# Tuning a Helical Binder Against SixA, One Step at a Time

The target is phosphohistidine phosphatase SixA from Euzebya.

Target sequence: MDDRRRLLVMRHAHAEPGHPGQADRDRALSPFGTSTAEARAGLVAELSPTDVLCSSALRTVQTLEALRLPDGVRVAVEDGIYEASAQTLVSRLATVPRDARTVLVVGHLPTVGHLVEGLLGDPFVHAFQPGAIAVLDVDCAWAEITAACADLTAFHD

Starting binder sequence: MLPEMSDEQIRRRVGRIIRRNPERIRKKLNEEGEERLVLDILNVFLRAQGLDVNLENLSEEEQERVREAYMGKEQAERLKREVKRQLYGR

Nothing here is measured in a laboratory: the structures are modelled, and each mutation is judged by how a structure prediction model rates the resulting interface.

## Helix 1 and the loop at position 48

The first step is Arg12Gly/Ala48Glu. In the starting binder, which is the first template, Arg12 on helix 1 forms a salt bridge with the target's Asp139, while Ala48, in a loop, packs against the target's Gly118 and Ala147. The double mutant is expected to be a much weaker binder, so the template stays. The model places neither new side chain reliably. Glycine cannot replace the charge facing Asp139, which may be part of the problem, but the two effects are not separated.

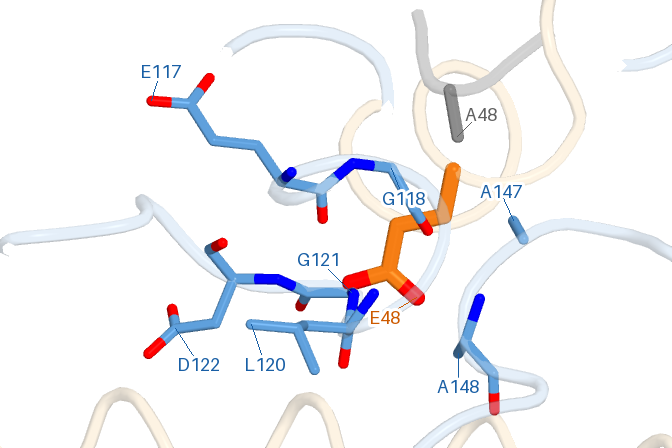
Ala48Glu laid onto the template's pose, with the old side chain gray, the new one orange and target residues including Gly118 and Ala147 blue. Throughout, dashed lines are the polar contacts of just the one model drawn; the text goes by what most predictions agree on, which may be fewer bonds.

Next comes Arg13Met/Ala48Val. Arg13 pairs with the target's Asp139 and packs on its Ala148 and Cys149; Ala48 is as before. The calculation disfavors the pair, and the template is kept. No new contacts can be read with confidence. Methionine is uncharged, so it probably gives up the attraction to Asp139, though valine may also contribute.

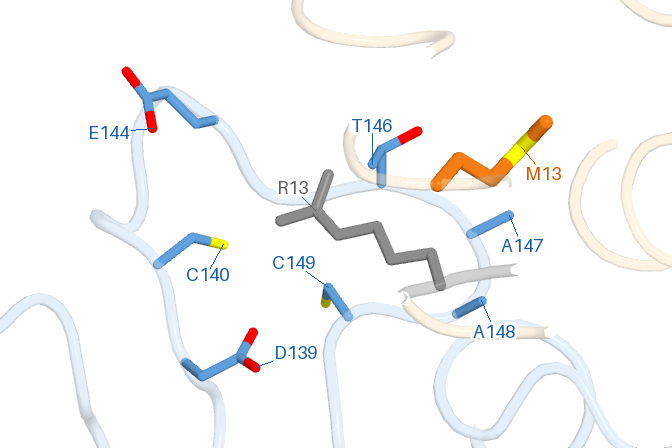
Arg13Met near the target's Asp139, Ala148 and Cys149.

## Helix 1, helix 3 and the N-terminal loop

This step combines Gly15Arg/Ile17Tyr/Val44Ser. Gly15 has no lasting contact with the target. Ile17, on helix 1, packs on the target's Gly121 and Ala148, and Val44, on helix 3, also rests on Gly121. The triple mutant is predicted to bind far more weakly, and none of it is carried forward. The new side chains have no dependable placement. Serine is smaller and more polar than valine, a likely poor trade beside Gly121, but any of the three could be responsible.

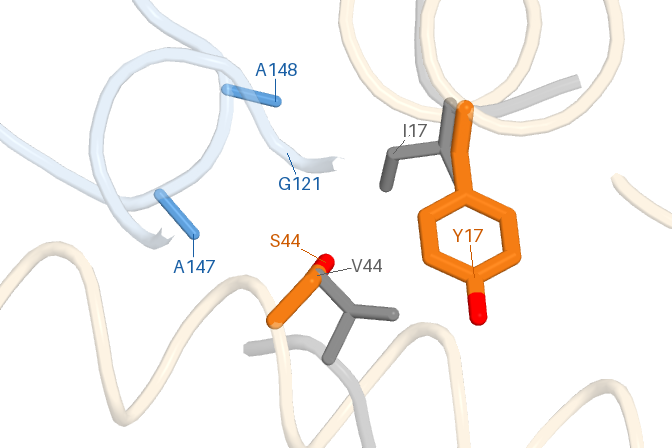
Ile17Tyr and Val44Ser laid onto the template's pose, near the target's Gly121, Ala147 and Ala148.

Pro3Ala/Arg16Lys follows. Pro3, in the N-terminal loop, packs on the target's Thr146. Arg16 does more: it forms salt bridges with the target's Asp139 and Asp151, hydrogen-bonds to the backbone of Ala148, and packs on Cys149 and Ala150, despite lying near the target's like-charged Arg4. The calculation disfavors this combination, and the template is unchanged. The new contacts are uncertain. Lysine keeps the positive charge but has fewer hydrogen-bonding groups than arginine, which might matter here; the loss of Pro3 could matter too.

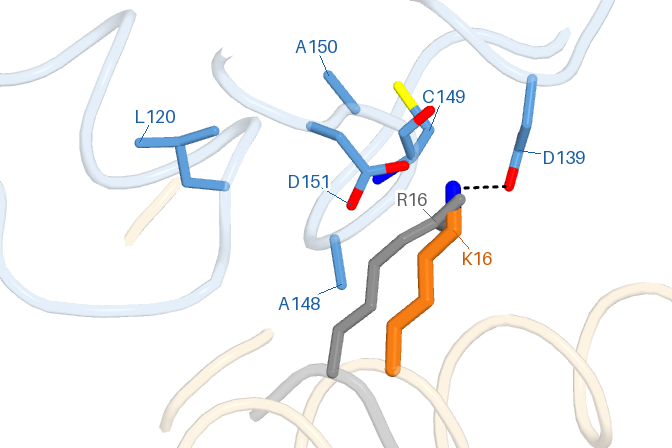
Arg16Lys among target residues including Asp139, Ala148 and Asp151.

## Position 45 on helix 3 and position 13 on helix 1

Phe45Val is a single mutation on helix 3, where Phe45 packs on the target's Ala147. It is expected to be a weaker binder, and phenylalanine stays. The model offers no reliable view of Val45. Valine is smaller and lacks the aromatic ring, so it probably covers Ala147 less well.

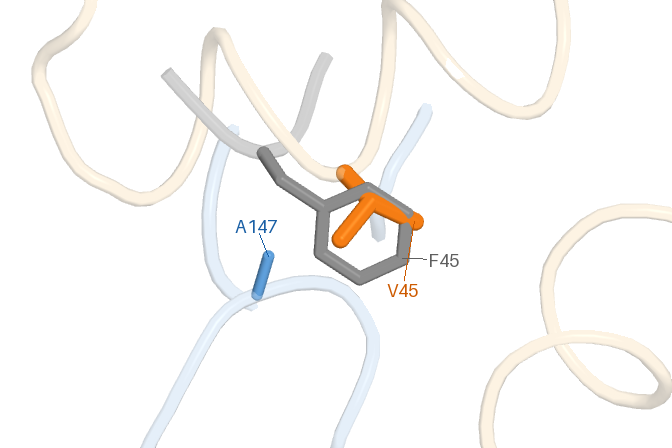
Phe45Val beside the target's Ala147.

Arg13Thr, also made alone, replaces the arginine that pairs with the target's Asp139 and packs on Ala148 and Cys149. The outcome is a weaker predicted binder, and Arg13 remains. Thr13's own contacts are not resolved. Threonine is short and neutral, so losing the charge opposite Asp139 is a plausible cause, in line with the result for Arg13Met/Ala48Val.

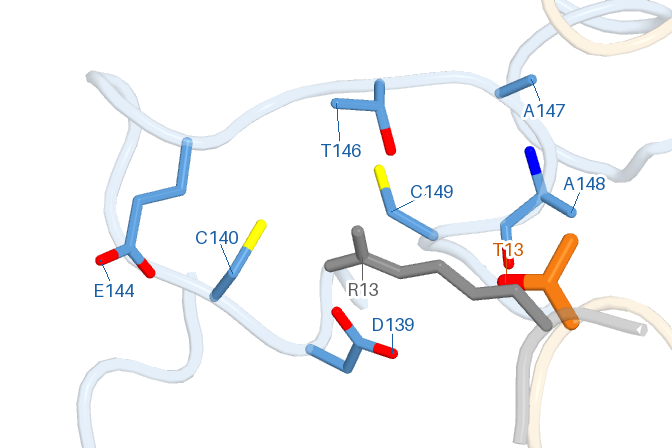
Arg13Thr laid onto the template's pose, near target residues including Asp139, Ala148 and Cys149.

Phe45Met returns to the residue resting on the target's Ala147. In this template, it is strongly disfavored by the calculation, and Phe45 is kept. No trustworthy contacts are available for Met45. Like valine, methionine has no aromatic ring, which may be what this setting misses, but that does not explain why the drop is larger than valine's.

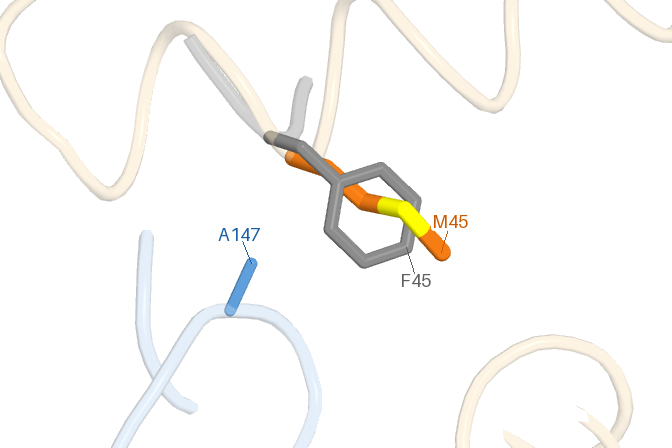
Phe45Met beside the target's Ala147.

## Position 44 and the start of helix 1

The next step is Leu2Ile/Val44Phe. Leu2, in the N-terminal loop, only grazes the target's Thr146; Val44 packs on Gly121. The pair is expected to be a stronger binder, and both mutations enter the template. Phe44 now packs on the target's Gly118, Gly121 and Ala147, whereas Ile2 has no steady contact. Elsewhere, Arg24 loses its salt bridge with the target's Asp122. The larger aromatic side chain probably covers more of this small, nonpolar patch, though no variant isolates it from Leu2Ile.

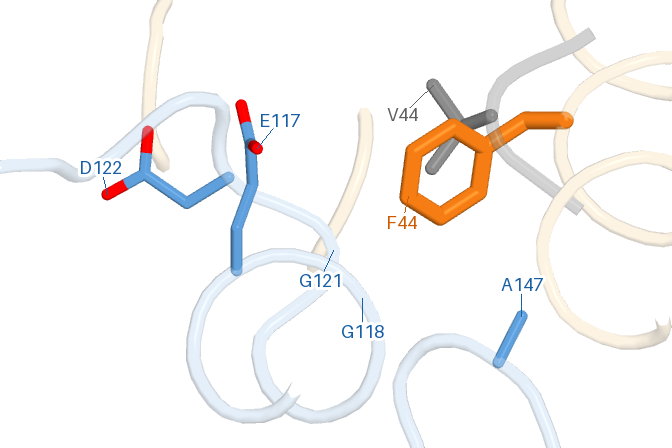
Val44Phe near target residues including Gly118, Gly121 and Ala147.

Gln9Phe/Arg12Phe puts two aromatics on helix 1. Gln9 lies at the edge of contact with the target's Cys140 and Glu144, and Arg12 forms a salt bridge with Asp139. The calculation strongly disfavors the change, so the template stands. Neither phenylalanine is placed with confidence. Phenylalanine, like glycine earlier, cannot pair with Asp139, a likely cost at position 12, but Gln9Phe may share the blame.

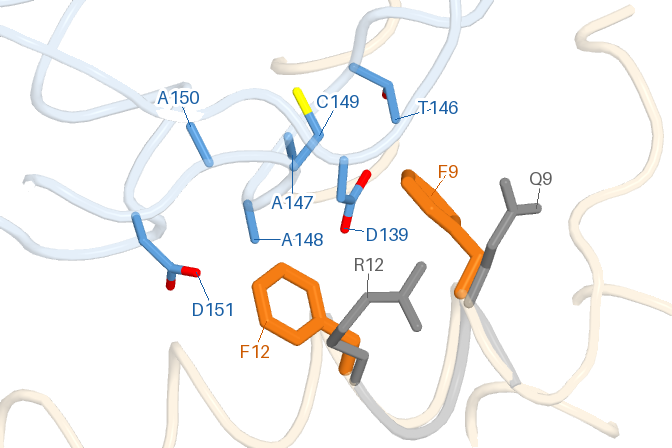
Gln9Phe and Arg12Phe laid onto the template's pose, near target residues including Asp139 and Thr146.

## Position 48 and the far half of the arginine face

Now Arg20Asn/Arg24Asn/Ala48Phe. Arg20 forms a salt bridge with the target's Asp151, hydrogen-bonds to the backbone of Leu120 and Ala150, and packs on Asp122. Arg24 packs on the target's Pro123, and Ala48 on its Ala147. The triple mutant is favored by the calculation, and all three mutations are carried forward. Asn20 keeps the hydrogen bond to Leu120's backbone and the contact with Asp122, but not the Asp151 bridge; Asn24 hardly meets the target. Phe48 packs on the target's Val90, Gly118, Leu119, Thr146 and Ala147. That broad nonpolar contact may outweigh the lost charge pairing, although the three effects remain entangled.

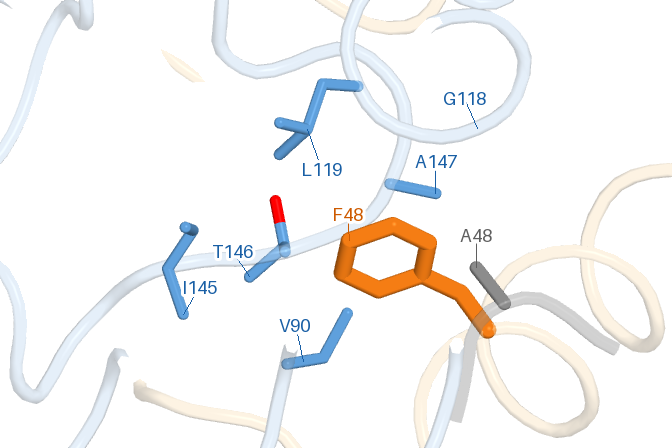
Ala48Phe among target residues including Val90, Leu119 and Ala147.

Asn20Lys/Phe48Tyr alters two of those positions, with Asn20 bonded to Leu120's backbone and Phe48 in its nonpolar surroundings. It is expected to be a far weaker binder, and the template is retained. Lys20 shows the same contacts as Asn20. Tyr48 touches the target's Ala86, Val90 and Gly118 but leaves Leu119, Thr146 and Ala147. Tyrosine's polar hydroxyl may suit this patch poorly, though Lys20 cannot be cleared.

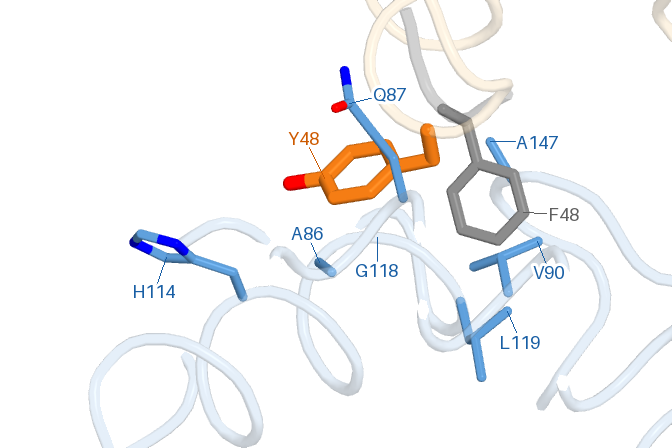
Phe48Tyr near target residues including Ala86, Val90 and Gly118.

Phe48Trp tests the same position alone, again replacing a ring that spans Val90 to Ala147 on the target. The calculation strongly disfavors it, and Phe48 stays. Trp48 reaches the target's Ala86, Gln87, Val90, Leu115, Gly118 and Ala147, yet Pro3 and Arg13 both lose their contacts with Thr146. Tryptophan's extra bulk probably disturbs the neighboring fit, so more contacts at one residue need not mean a better interface.

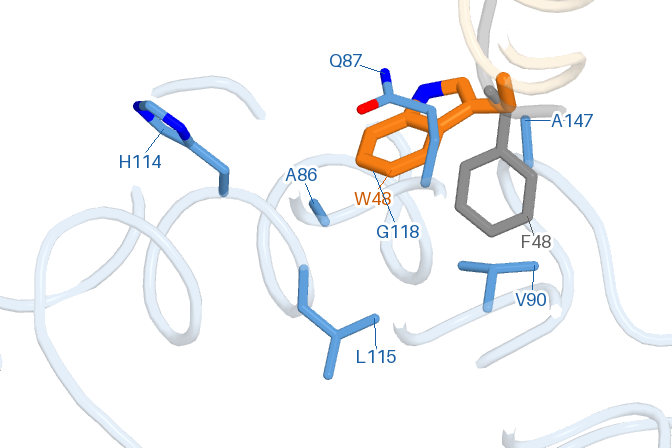
Phe48Trp among target residues including Ala86, Val90 and Leu115.

## Charges on helix 1 and their neighbors

In Asn20Asp/Phe44Arg, the old residues are Asn20, bonded to the backbone of the target's Leu120 and packed on Asp122, and Phe44, packed on Gly118, Gly121 and Ala147. The double mutant is predicted to be a weaker binder, and neither mutation is kept. Asp20 loses the Leu120 bond and sits near the like-charged Asp122. Arg44 hydrogen-bonds to Gly121's backbone but no longer packs on the patch. Repulsion at position 20 is a reasonable suspicion, with the loss at 44 a possible partner.

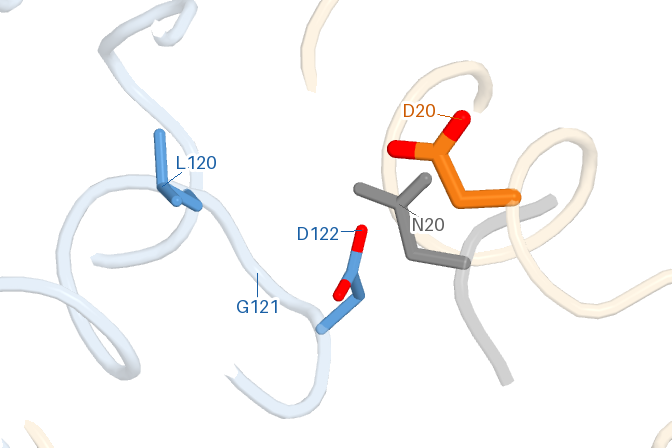
Asn20Asp near the target's Leu120, Gly121 and Asp122.

Arg13Glu/Arg16Met/Phe48Leu changes three major contacts at once: Arg13 and Arg16, which pair with the target's Asp139 (Arg16 also with Asp151), and Phe48 on its nonpolar patch. It is expected to bind far more weakly, and the template does not change. The binder settles in a different pose, where Glu13 and Met16 have no steady target contact and Leu48 packs on the target's Pro17. Removing two positive charges that face acids probably loosens the original docking, but Phe48Leu may contribute.

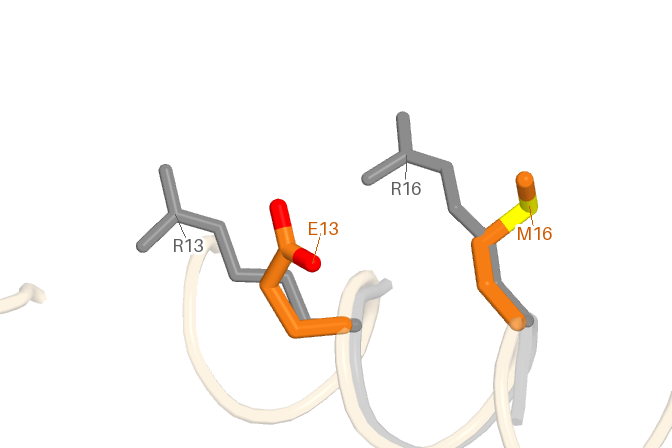
Arg13Glu and Arg16Met, with the old binder laid onto the new pose; no target residue is close enough to be drawn.

## From position 44 to the loop at 47

Phe45Met is tried again, now with Phe44 and Phe48 in the template. Here Phe45 packs on the target's Thr146 and Ala147. This time the mutation is expected to give a stronger binder, and Met45 is carried forward. It touches only Ala147, but Arg47 gains a salt bridge with the target's Glu117, and Phe48 also reaches Ala86. Arg13 loses its hydrogen bond to Thr146. A flexible, ringless side chain may fit better between two new aromatics, though the contacts do not prove it.

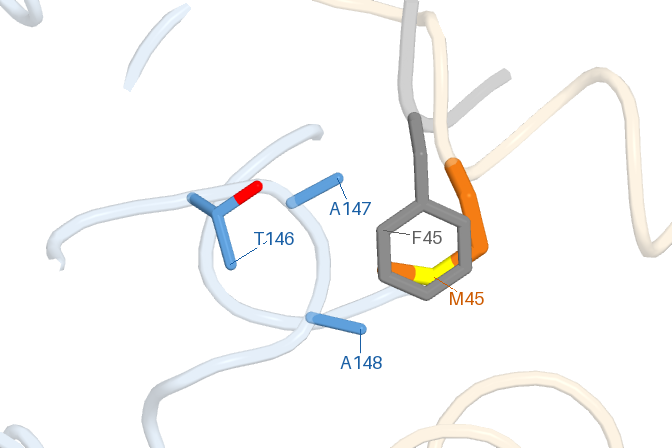
Phe45Met near the target's Thr146, Ala147 and Ala148.

Gln9Leu/Phe44Ile/Arg47Tyr comes next. Gln9 skims the target's Cys140 and Glu144, Phe44 packs on Gly118, Gly121 and Ala147, and Arg47 pairs with Glu117. The calculation strongly disfavors the trio, leaving the template intact. Leu9 just brushes Asp139, and Ile44 keeps only Gly121. Tyr47 hydrogen-bonds to Glu117 and to His114's backbone, but it cannot supply arginine's positive charge. That loss and the smaller side chain at 44 are both plausible causes.

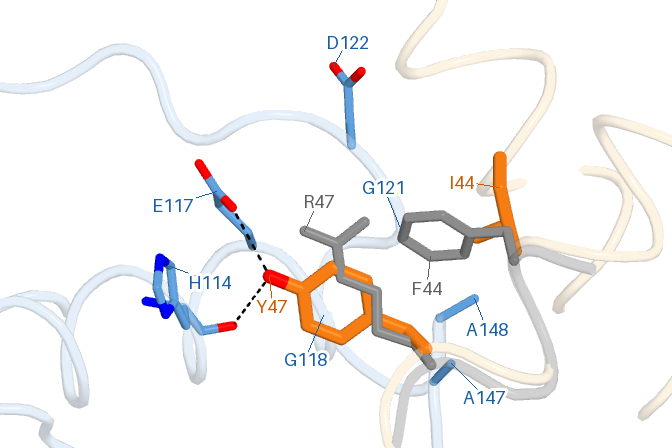
Phe44Ile and Arg47Tyr near target residues including His114, Glu117 and Gly121.

The best design overall is therefore the template carrying Leu2Ile, Arg20Asn, Arg24Asn, Val44Phe, Phe45Met and Ala48Phe. It is predicted to be a far stronger binder than the starting design.

Final binder sequence: MIPEMSDEQIRRRVGRIIRNNPENIRKKLNEEGEERLVLDILNFMLRFQGLDVNLENLSEEEQERVREAYMGKEQAERLKREVKRQLYGR

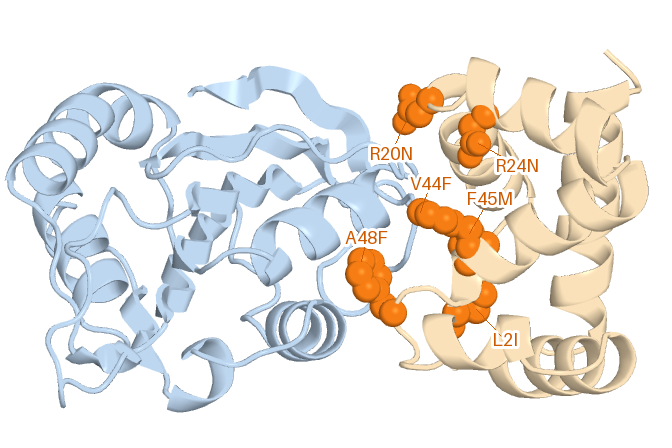
The whole final complex, with the target pale blue, the binder pale orange and the side chains that differ from the start as orange spheres.

## What this target wants from a binder

The predictions favor two complementary regions. On helix 1, arginines at positions 12, 13 and 16 face the target's acidic Asp139, with Arg16 also reaching Asp151. Every replacement tried there is disfavored, but only Arg13Thr is tested alone. Keep these positive charges, and avoid neutral or acidic substitutes.

Around helix 3, the target offers a nonpolar patch that includes Gly118, Gly121 and Ala147. The predictions favor phenylalanine at 44 and 48. At 48, tryptophan alone is too much, while tyrosine and leucine fail only in combinations. At 44, serine, arginine and isoleucine also appear only in losing combinations. Position 45 depends on its neighbors: methionine is favored only once both phenylalanines are present.

Asparagine is acceptable at 20, where aspartate would sit near the target's Asp122. Arginine at 47 can pair with Glu117. The broader lesson is to match charge to the acids, fill the nonpolar patch without overfilling it, and retest a position when its surroundings change.